Scientist: The target is immunity protein 8 of a polymorphic toxin system from Streptomyces: MRMNVISAVEALSDREYQRRVWIERDYPSGEYFDDFTLNVNILYDDTLVLEDPAATLGLILRSREEVEAMAQLASALNELFRGEGKEKADEEYVESPLWDVVVRSASVARRIMTGSG

The starting antibody Fv, numbered sequentially along each chain, is: VH: QVHLVQSGSELKKPGASVKVSCKASGYTFTDYFIKWVRQAPGQGLEWMGWIAPKVGKPAYAQGFTGRFVFSLDTSVDTAFLEISSLKTEDTGIYYCATQPFSFRFLQRSPSTKLGVWGRGTLVTVSS VL: QSVLTQPPSASGTPGQSVNISCSGSSSIIGNNAIYWYQQLPGTAPKLLIYRNNVRPSGVPDRFSGSKSDTSASLAISGLRSEDEADYYCATYEYNPIRTLFGGGTKLTVL

Predicted starting complex, target first:
């Protein structure tokens, strides 16, 4: 579960990957699939790290610094969905003026989860 | 209410073909993966692969890249599994499955999980 | 190599507890959530446990799940005759997307 969280955060932090894979569907292999919704499902539905980051401490998250990073990412995504709604295509989310905060918050989370290890 | 309704049992001879259907209802068919699972008599569950309209092409597990074809007809919300050049070892129950529910946040979230199953289609291949 | 390994059978008497194991590598079990399916005779599998230890609505609390880095366990307490079924552990991988099933465990209730 922790590695799937790191992978989702990496995808959210990487604009070039998002354009290539999510938008242009240039997959690295024929069995590969990824998009924005799949990563949201990992972070909100599968692991709950964005719904209640503190509750995942000691299971998936390893420090209060990671909990705070996830809370900031959750705030950025919540603001995105409040502003754009939940029914848009990936391209529309990536092009939103609210997307930069998502990418920066994900970059911070990625650094903390992979750099402190 | 989400349902997957599969076509009835099939009795075939070796070398024939079969096409199993899986009709979906109760959700937006084009937004979610359909997965296929085989169960040979007295054996366990064997994942065969998936198809989704969003991807445009199916993906097959190792061992299912030849005679097995997944397809969709989105005009009637139906997925199909076709098996050509049937062999006696193809005998088994073939399930379709999906997970059309987002847990809390996105209504149209594709899921990779197997939360809803069809009742299965028995395919018997015997001479 | 088999990816998820389950004992082929288990047995118990009504009222007893039984555990069904599911073992594999840390790269599979340690990295992914474990799911359990119950398959009653002549029926399709049904989701019994998701995300290691969570019961869907309608699943009795005598079913519980646990996980370590290389194994998972389904516990059934207060065993009942209707619990006689095949039980499968499963995990879902991302990139590539695939489903991995254990070999299944046939539970007999005497």
């Amino acid at each position: 579960m922790r590695m799937n969280v790191i992978s989702a955060v990496e995808a959210l932090s990487d604009r070039e990957y998002q354009r290539r894979v999510w938008i242009e569907r240039d997959y690295p292999s024929g069995e590969y699939f990824d998009d924005f919704t799949l990563n949201v499902n990992i972070l909100y539905d599968d692991t709950l790290v964005l719904e209640d980051p503190a509750a995942t401490l000691g299971l998936i998250l390893r420090s209060r610094e990671e909990v705070e990073a996830m809370a900031q990412l959750a705030s950025a995504l919540n603001e995105l969905f409040r502003g754009e709604g939940k029914e848009k295509a990936d391209e529309e989310y990536v092009e939103s003026p609210l997307w930069d905060v998502v990418v920066r918050s994900a970059s911070v989370a990625r650094r903390i989860m992979t750099g402190s290890g | 209410q989400v349902h997957l309704v599969q076509s009835g049992s099939e009795l075939k001879k070796p070398g024939a073909s079969v096409k199993v259907s899986c009709k979906a209802s109760g959700y937006t068919f084009t937004d979610y993966f359909i997965k296929w699972v085989r169960q040979a008599p007295g054996q366990g569950l064997e994942w065969m692969g998936w198809i989704a309209p969003k991807v445009g092409k199916p993906a097959y597990a190792q061992g299912f890249t030849g005679r097995f074809v997944f397809s969709l007809d989105t005009s009637v919300d139906t997925a199909f599994l076709e098996i050509s050049s049937l062999k006696t070892e193809d005998t088994g129950i073939y399930y379709c499955a999906t997970q059309p529910f987002s847990f809390r946040f996105l209504q149209r979230s594709p899921s990779t999980k197997l939360g809803v199953w069809g009742r299965g289609t028995l395919v018997t291949v015997s001479s | 190599q088999s990816v998820l390994t389950q004992p082929p059978s288990a047995s118990g008497t009504p009222g007893q507890s039984v555990n069904i194991s599911c073992s594999g590598s840390s790269s599979i079990i340690g990295n992914n959530a474990i799911y359990w399916y119950q398959q009653l005779p002549g029926t399709a599998p049904k989701l019994l446990i998701y995300r290691n230890n969570v019961r869907p609505s309608g699943v009795p609390d005598r079913f519980s799940g646990s996980k370590s880095d290389t194994s998972a366990s389904l516990a059934i307490s207060g065993l009942r005759s209707e619990d006689e079924a095949d039980y499968y552990c499963a995990t879902y991988e991302y990139n590539p997307i695939r489903t991995l099933f254990g070999g299944g465990t046939k539970l007999t209730v005497l």

Colleague: All structures and binding outcomes here come from computed models, not measurements.

Scientist: Is heavy-chain S102G with light-chain N52D, N95P and I97T bad news for predicted binding?

Colleague: Yes, very bad news, and no reliable pose emerges. In CDR-L3, N95 hydrogen-bonds to target Y32, while I97 rests against target F33 and L38. Proline cannot donate a hydrogen bond and threonine offers less hydrophobic surface, which may contribute.

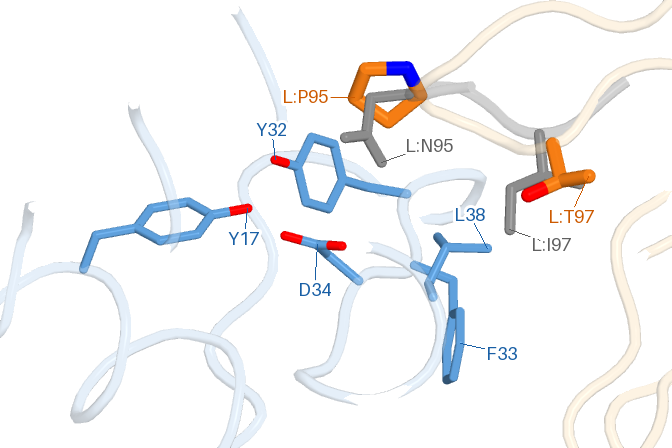
Light-chain I97T and N95P overlaid on the earlier pose near target Y32, F33 and L38, with old side chains gray, new ones orange and target residues blue. These views use one predicted model apiece and draw its polar contacts as dashes; some don't hold up in repeat predictions, and the text doesn't count them.

Scientist: With heavy-chain F33I, V55I and F103L plus light-chain Y94L, would you expect a stronger or weaker binder?

Colleague: Much weaker, with no dependable placement. Heavy-chain F33 and V55 both meet target F33. Light-chain Y94 lies against target N4, L38 and I42 and hydrogen-bonds to D46, which leucine's side chain cannot do. Disturbing both patches may be too much.

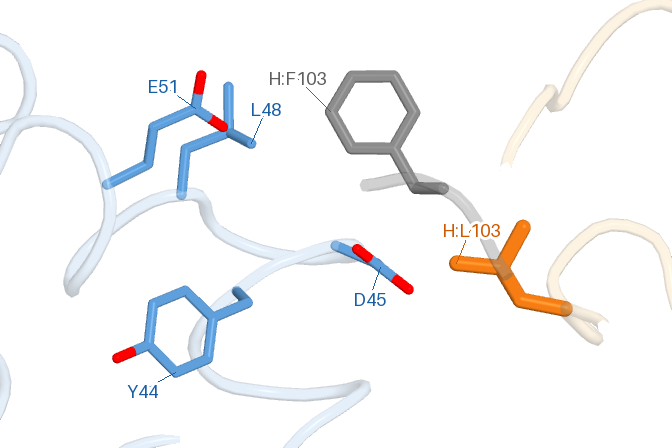
Heavy-chain F103L overlaid on the earlier pose near target Y44, D45 and L48.

Scientist: How do heavy-chain F103Y and light-chain Y35N, Y94S and P96H affect the computed favourability of binding?

Colleague: It drops sharply, and the pose is uncertain. Serine keeps a hydroxyl at light-chain 94 but probably lacks the reach for target D46. Light-chain P96 also leaves its contact with target E31 behind, so the cause is unresolved.

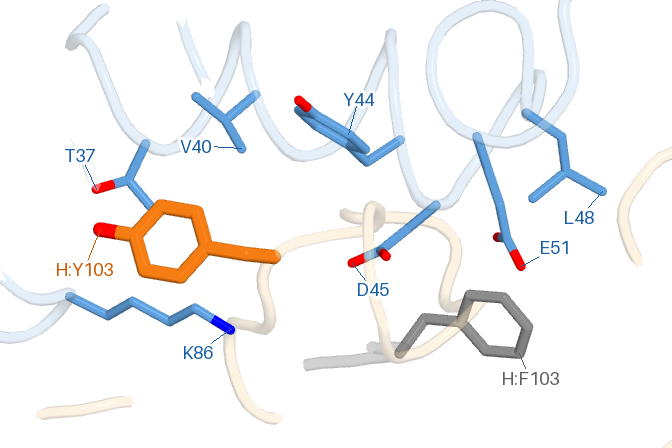
Heavy-chain F103Y overlaid on the earlier pose near target Y44, D45 and L48.

Scientist: Hypothetically, would heavy-chain F33P with light-chain G30N, N32Y and R51H make predicted binding worse or better?

Colleague: Far worse, without a trustworthy pose. Proline removes the heavy-chain ring facing target F33. Light-chain N32 hydrogen-bonds to target N4, and R51 lies along target D46 and L48, where a shorter, mostly neutral histidine may fit poorly.

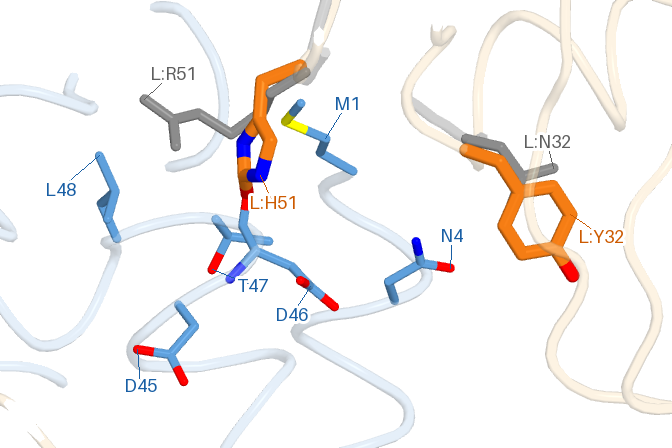
Light-chain R51H and N32Y near target N4, D46 and L48.

Scientist: True or false: heavy-chain S102G, F103I and F105E with light-chain Y94N weaken modelled binding.

Colleague: True, and the complex has no convincing arrangement. Heavy-chain F105, in CDR-H3, sits against target Y44 and F81, an aromatic surface unlikely to welcome glutamate. The light-chain Y94 ring goes too.

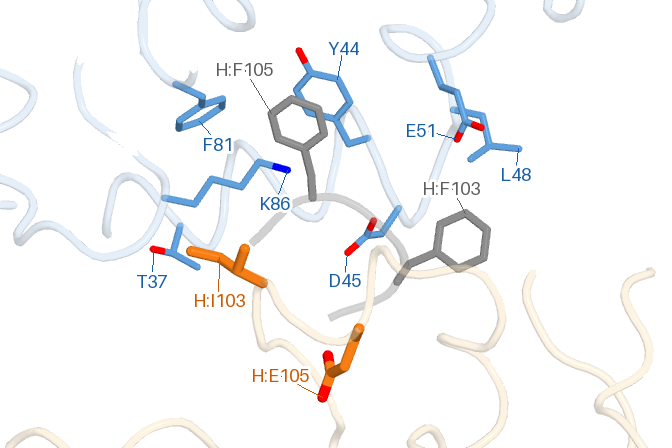
Heavy-chain F103I and F105E overlaid on the earlier pose near target Y44, D45 and F81.

Scientist: Is heavy-chain G115E alone bad news for predicted binding?

Colleague: No, it's good news, and this candidate becomes the best design so far. Neither residue touches the target consistently. Elsewhere, heavy-chain K57 gains a hydrogen bond to the target G30 backbone, while heavy-chain L106 leaves target F81 and light-chain R51 leaves target L48. These shifts don't clearly explain the gain; perhaps glutamate restrains CDR-H3.

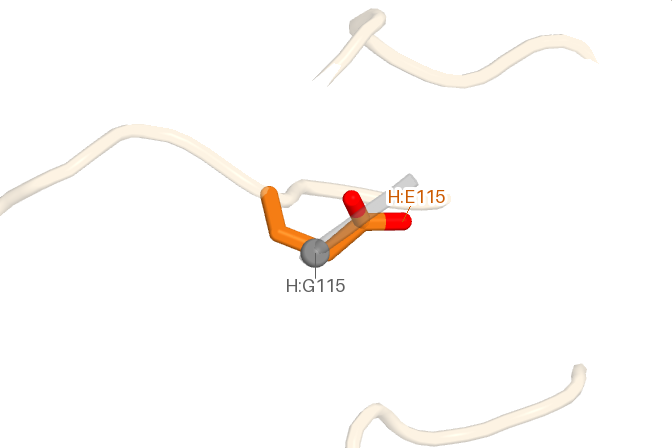
Heavy-chain G115E, with no target residue close enough to show.

Scientist: Keeping that, would you expect heavy-chain F101R with light-chain N31W, N32I and N95M to bind more strongly or weakly?

Colleague: Far more weakly, with no reliable pose. Heavy-chain F101 covers target L38, a hydrophobic contact ill suited to arginine. Light-chain N31 and N32 hydrogen-bond with target M1 and N4, and bulky nonpolar replacements could disrupt that polar edge.

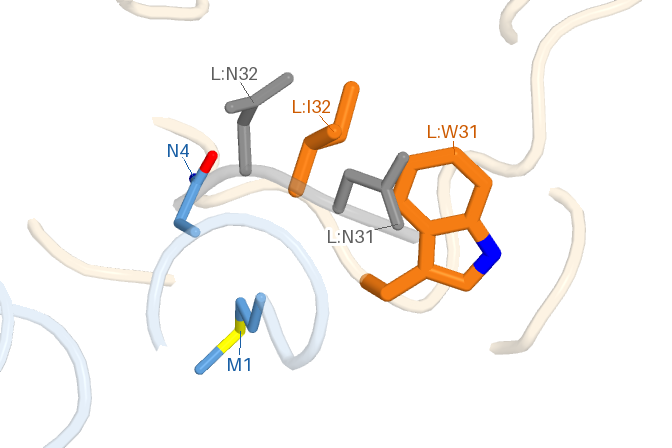
Light-chain N31W and N32I overlaid on the earlier pose near target M1 and N4.

Scientist: What do heavy-chain F33K, A59G, F103L and F105Y do to the computed favourability of binding?

Colleague: It falls steeply, leaving the placement unclear. Lysine puts a charge where a ring meets target F33, and glycine removes the methyl against target E31. Heavy-chain F105, now against target V40, F81 and K86, gains a hydroxyl that might be awkward to bury.

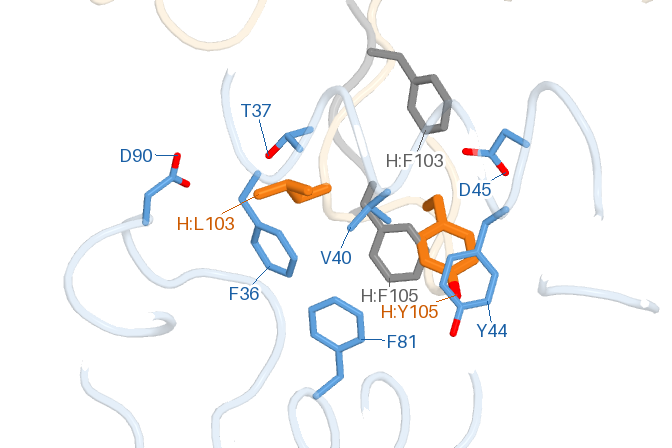
Heavy-chain F105Y and F103L overlaid on the earlier pose near target T37, V40 and F81.

Scientist: Would heavy-chain F103Y and L106D with light-chain G30A and N32K make modelled binding worse or better?

Colleague: Much worse, and no pose is dependable. Light-chain G30 shares a backbone hydrogen bond with target M1, possibly using a geometry that favors glycine, and N32 bonds to target N4. The heavy-chain pair make little contact beforehand, so their part is unclear.

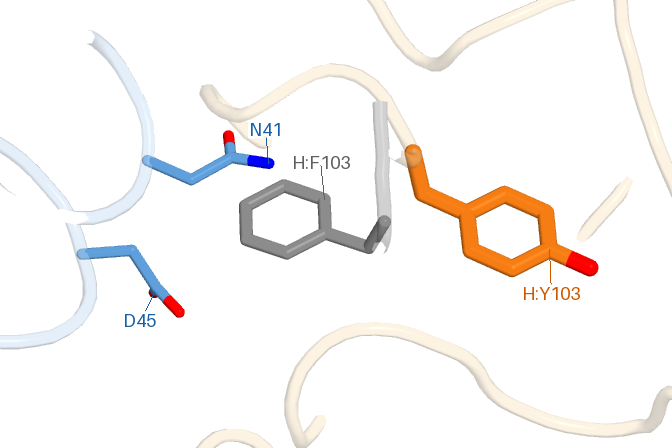
Heavy-chain F103Y near target N41 and D45.

Scientist: True or false: heavy-chain F103G and F105M with light-chain N95D and P96L give a weaker predicted binder.

Colleague: True, far weaker, with an uncertain pose. CDR-H3 loses both rings, including the one against target V40 and F81. Light-chain N95 rests on target Y32, and aspartate there might be repelled by nearby target E31 and D34.

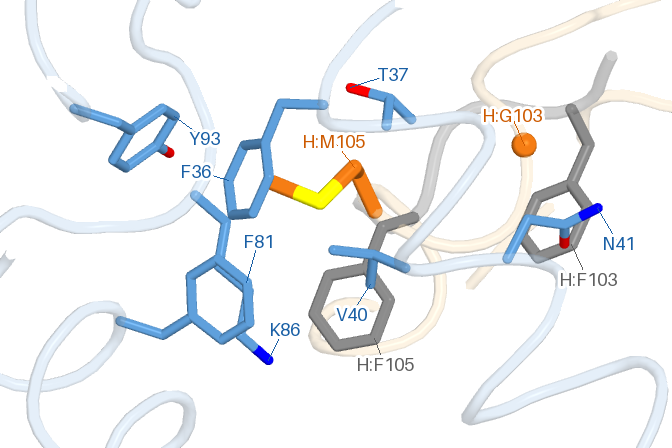
Heavy-chain F105M and F103G near target T37, V40 and F81.

Scientist: Is heavy-chain P100Y with light-chain A33N, N95H and P96L bad news for computed binding?

Colleague: No, it's very good news, and all four carry forward. Light-chain H95 keeps the contact with target Y32, adds D34, and hydrogen-bonds to the target F33 backbone through both backbone and side chain. Light-chain N33 reaches the target D46 backbone, where alanine had no steady contact. L96 meets target E31 as proline did, and heavy-chain Y100 makes no lasting contact. The new hydrogen bonds plausibly outweigh heavy-chain K57's lost bond to target G30, though no mutation is isolated.

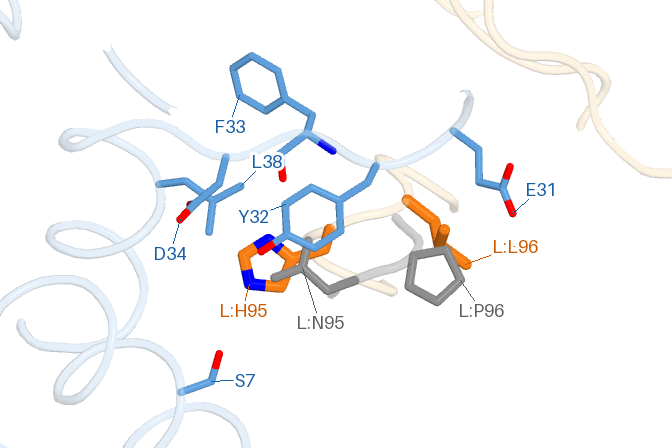
Light-chain N95H and P96L near target E31, Y32, F33 and D34.

Scientist: Adding heavy-chain L114R and light-chain N32Y, Y92L and T99D, would you predict a stronger or weaker binder?

Colleague: Stronger, making this the best design so far. Heavy-chain R114 just grazes target D45, possibly helped by opposite charge. Light-chain Y32 brushes target M1 and N4, as asparagine did by this stage, while positions 92 and 99 make no steady contact. Heavy-chain F101 gains contact with target L38 as light-chain Y94 loses it, and CDR-L1's backbone hydrogen bonds rearrange. The contacts offer no clear cause.

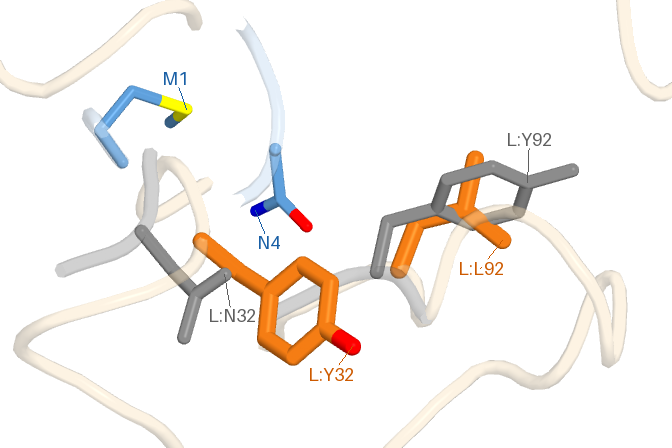
Light-chain N32Y and Y92L near target M1 and N4.

Scientist: How does heavy-chain A52N affect the predicted favourability of binding?

Colleague: It goes down. Alanine has no steady contact, and asparagine only skims target F33. Meanwhile, heavy-chain V55 loses that ring, heavy-chain K54 loses its backbone hydrogen bond to target R25, and light-chain Y94 leaves target M1. The larger, polar side chain probably nudges CDR-H2 out of place.

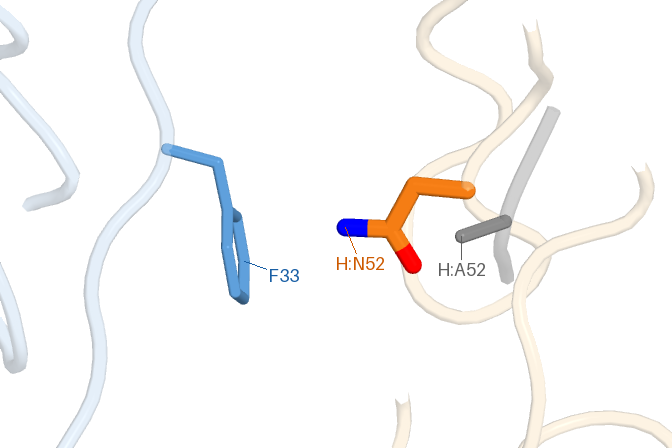
Heavy-chain A52N beside target F33.

Scientist: Would heavy-chain S102Q, F105W and R114N with light-chain Y94L make computed binding worse or better?

Colleague: Far worse. Heavy-chain W105 adds target Y44 and K86 to V40 and F81, but Q102 and N114 lose their predecessors' faint contacts. Light-chain L94 touches target L38 and I42 while giving up M1, N4 and the D46 hydrogen bond. Light-chain H95 also loses its side-chain bond to target F33. Broader packing apparently cannot offset those losses.

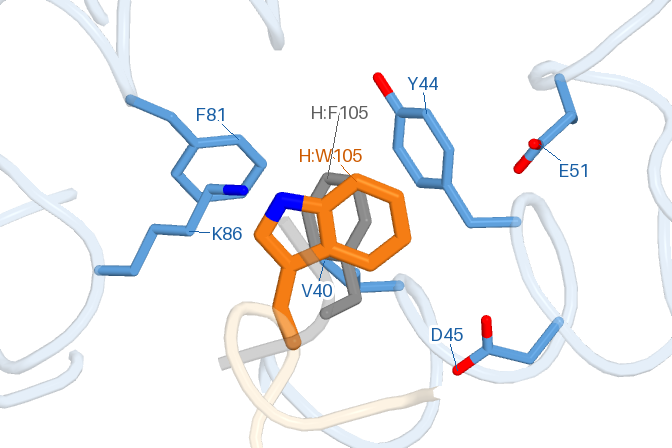
Heavy-chain F105W near target V40, Y44, F81 and K86.

Scientist: True or false: heavy-chain V55A with light-chain Y32N, H95P and I97A weakens predicted binding.

Colleague: True, by a wide margin. Light-chain P95 loses histidine's contacts with target Y32 and D34 and its hydrogen bonds to F33, as expected for a residue without a donor. Light-chain A97 no longer covers target F33, although heavy-chain A55 still does, and light-chain N32 only brushes target N4. The CDR-L3 losses seem the likeliest cause.

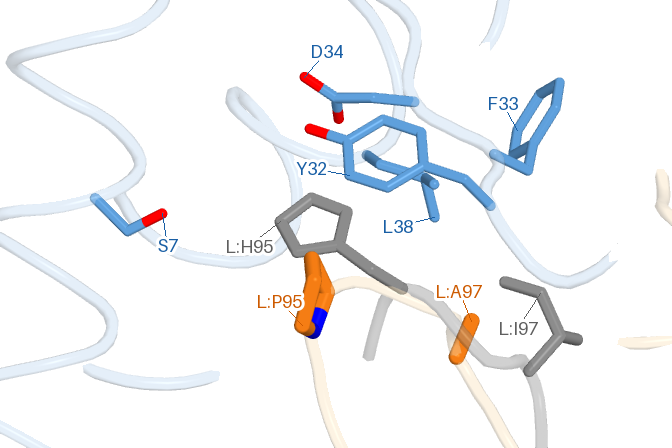
Light-chain H95P and I97A near target Y32, F33, D34 and L38.

Scientist: Which design is best overall?

Colleague: The one with heavy-chain P100Y, L114R and G115E and light-chain N32Y, A33N, Y92L, N95H, P96L and T99D. It has a confident modelled interface and is predicted to bind far better than the start: VH: QVHLVQSGSELKKPGASVKVSCKASGYTFTDYFIKWVRQAPGQGLEWMGWIAPKVGKPAYAQGFTGRFVFSLDTSVDTAFLEISSLKTEDTGIYYCATQYFSFRFLQRSPSTKREVWGRGTLVTVSS VL: QSVLTQPPSASGTPGQSVNISCSGSSSIIGNYNIYWYQQLPGTAPKLLIYRNNVRPSGVPDRFSGSKSDTSASLAISGLRSEDEADYYCATLEYHLIRDLFGGGTKLTVL

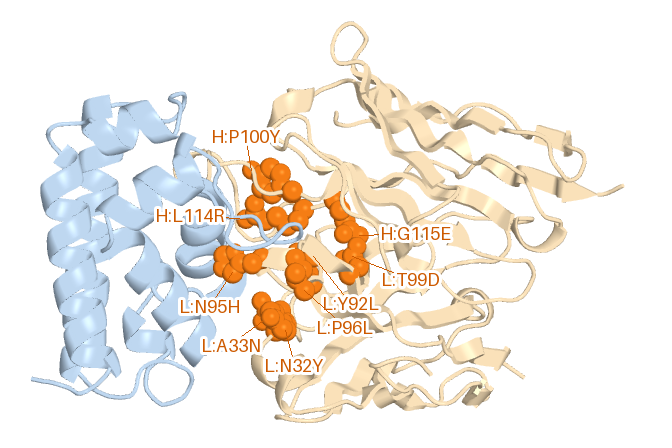
The final complex, with the target pale blue, the binder pale orange and side chains changed from the start as orange spheres.

Scientist: What does this target want from a binder?

Colleague: The predictions favor hydrophobic side chains around target F33, supplied by heavy-chain F33 and V55 and light-chain I97, with a donor such as light-chain H95 for its backbone. They also favor CDR-H3 rings: in the final model, F101 meets target L38, F103 meets F36, T37, F81, K86 and Y93, and F105 meets V40 and F81.

On the polar side, light-chain Y94 provides both a ring and a hydrogen bond for target D46, light-chain N33 and R51 bond to the target backbone at D46 and D45, and light-chain G30 and N31 hold target M1 and N4. Positive heavy-chain K54 and R104 pair with target D35 and E87.

The predictions argue against asparagine at heavy-chain 52. Less certainly, because these changes always come in groups, they discourage proline at light-chain 95, replacing light-chain Y94, and shrinking or charging the heavy-chain aromatic contacts.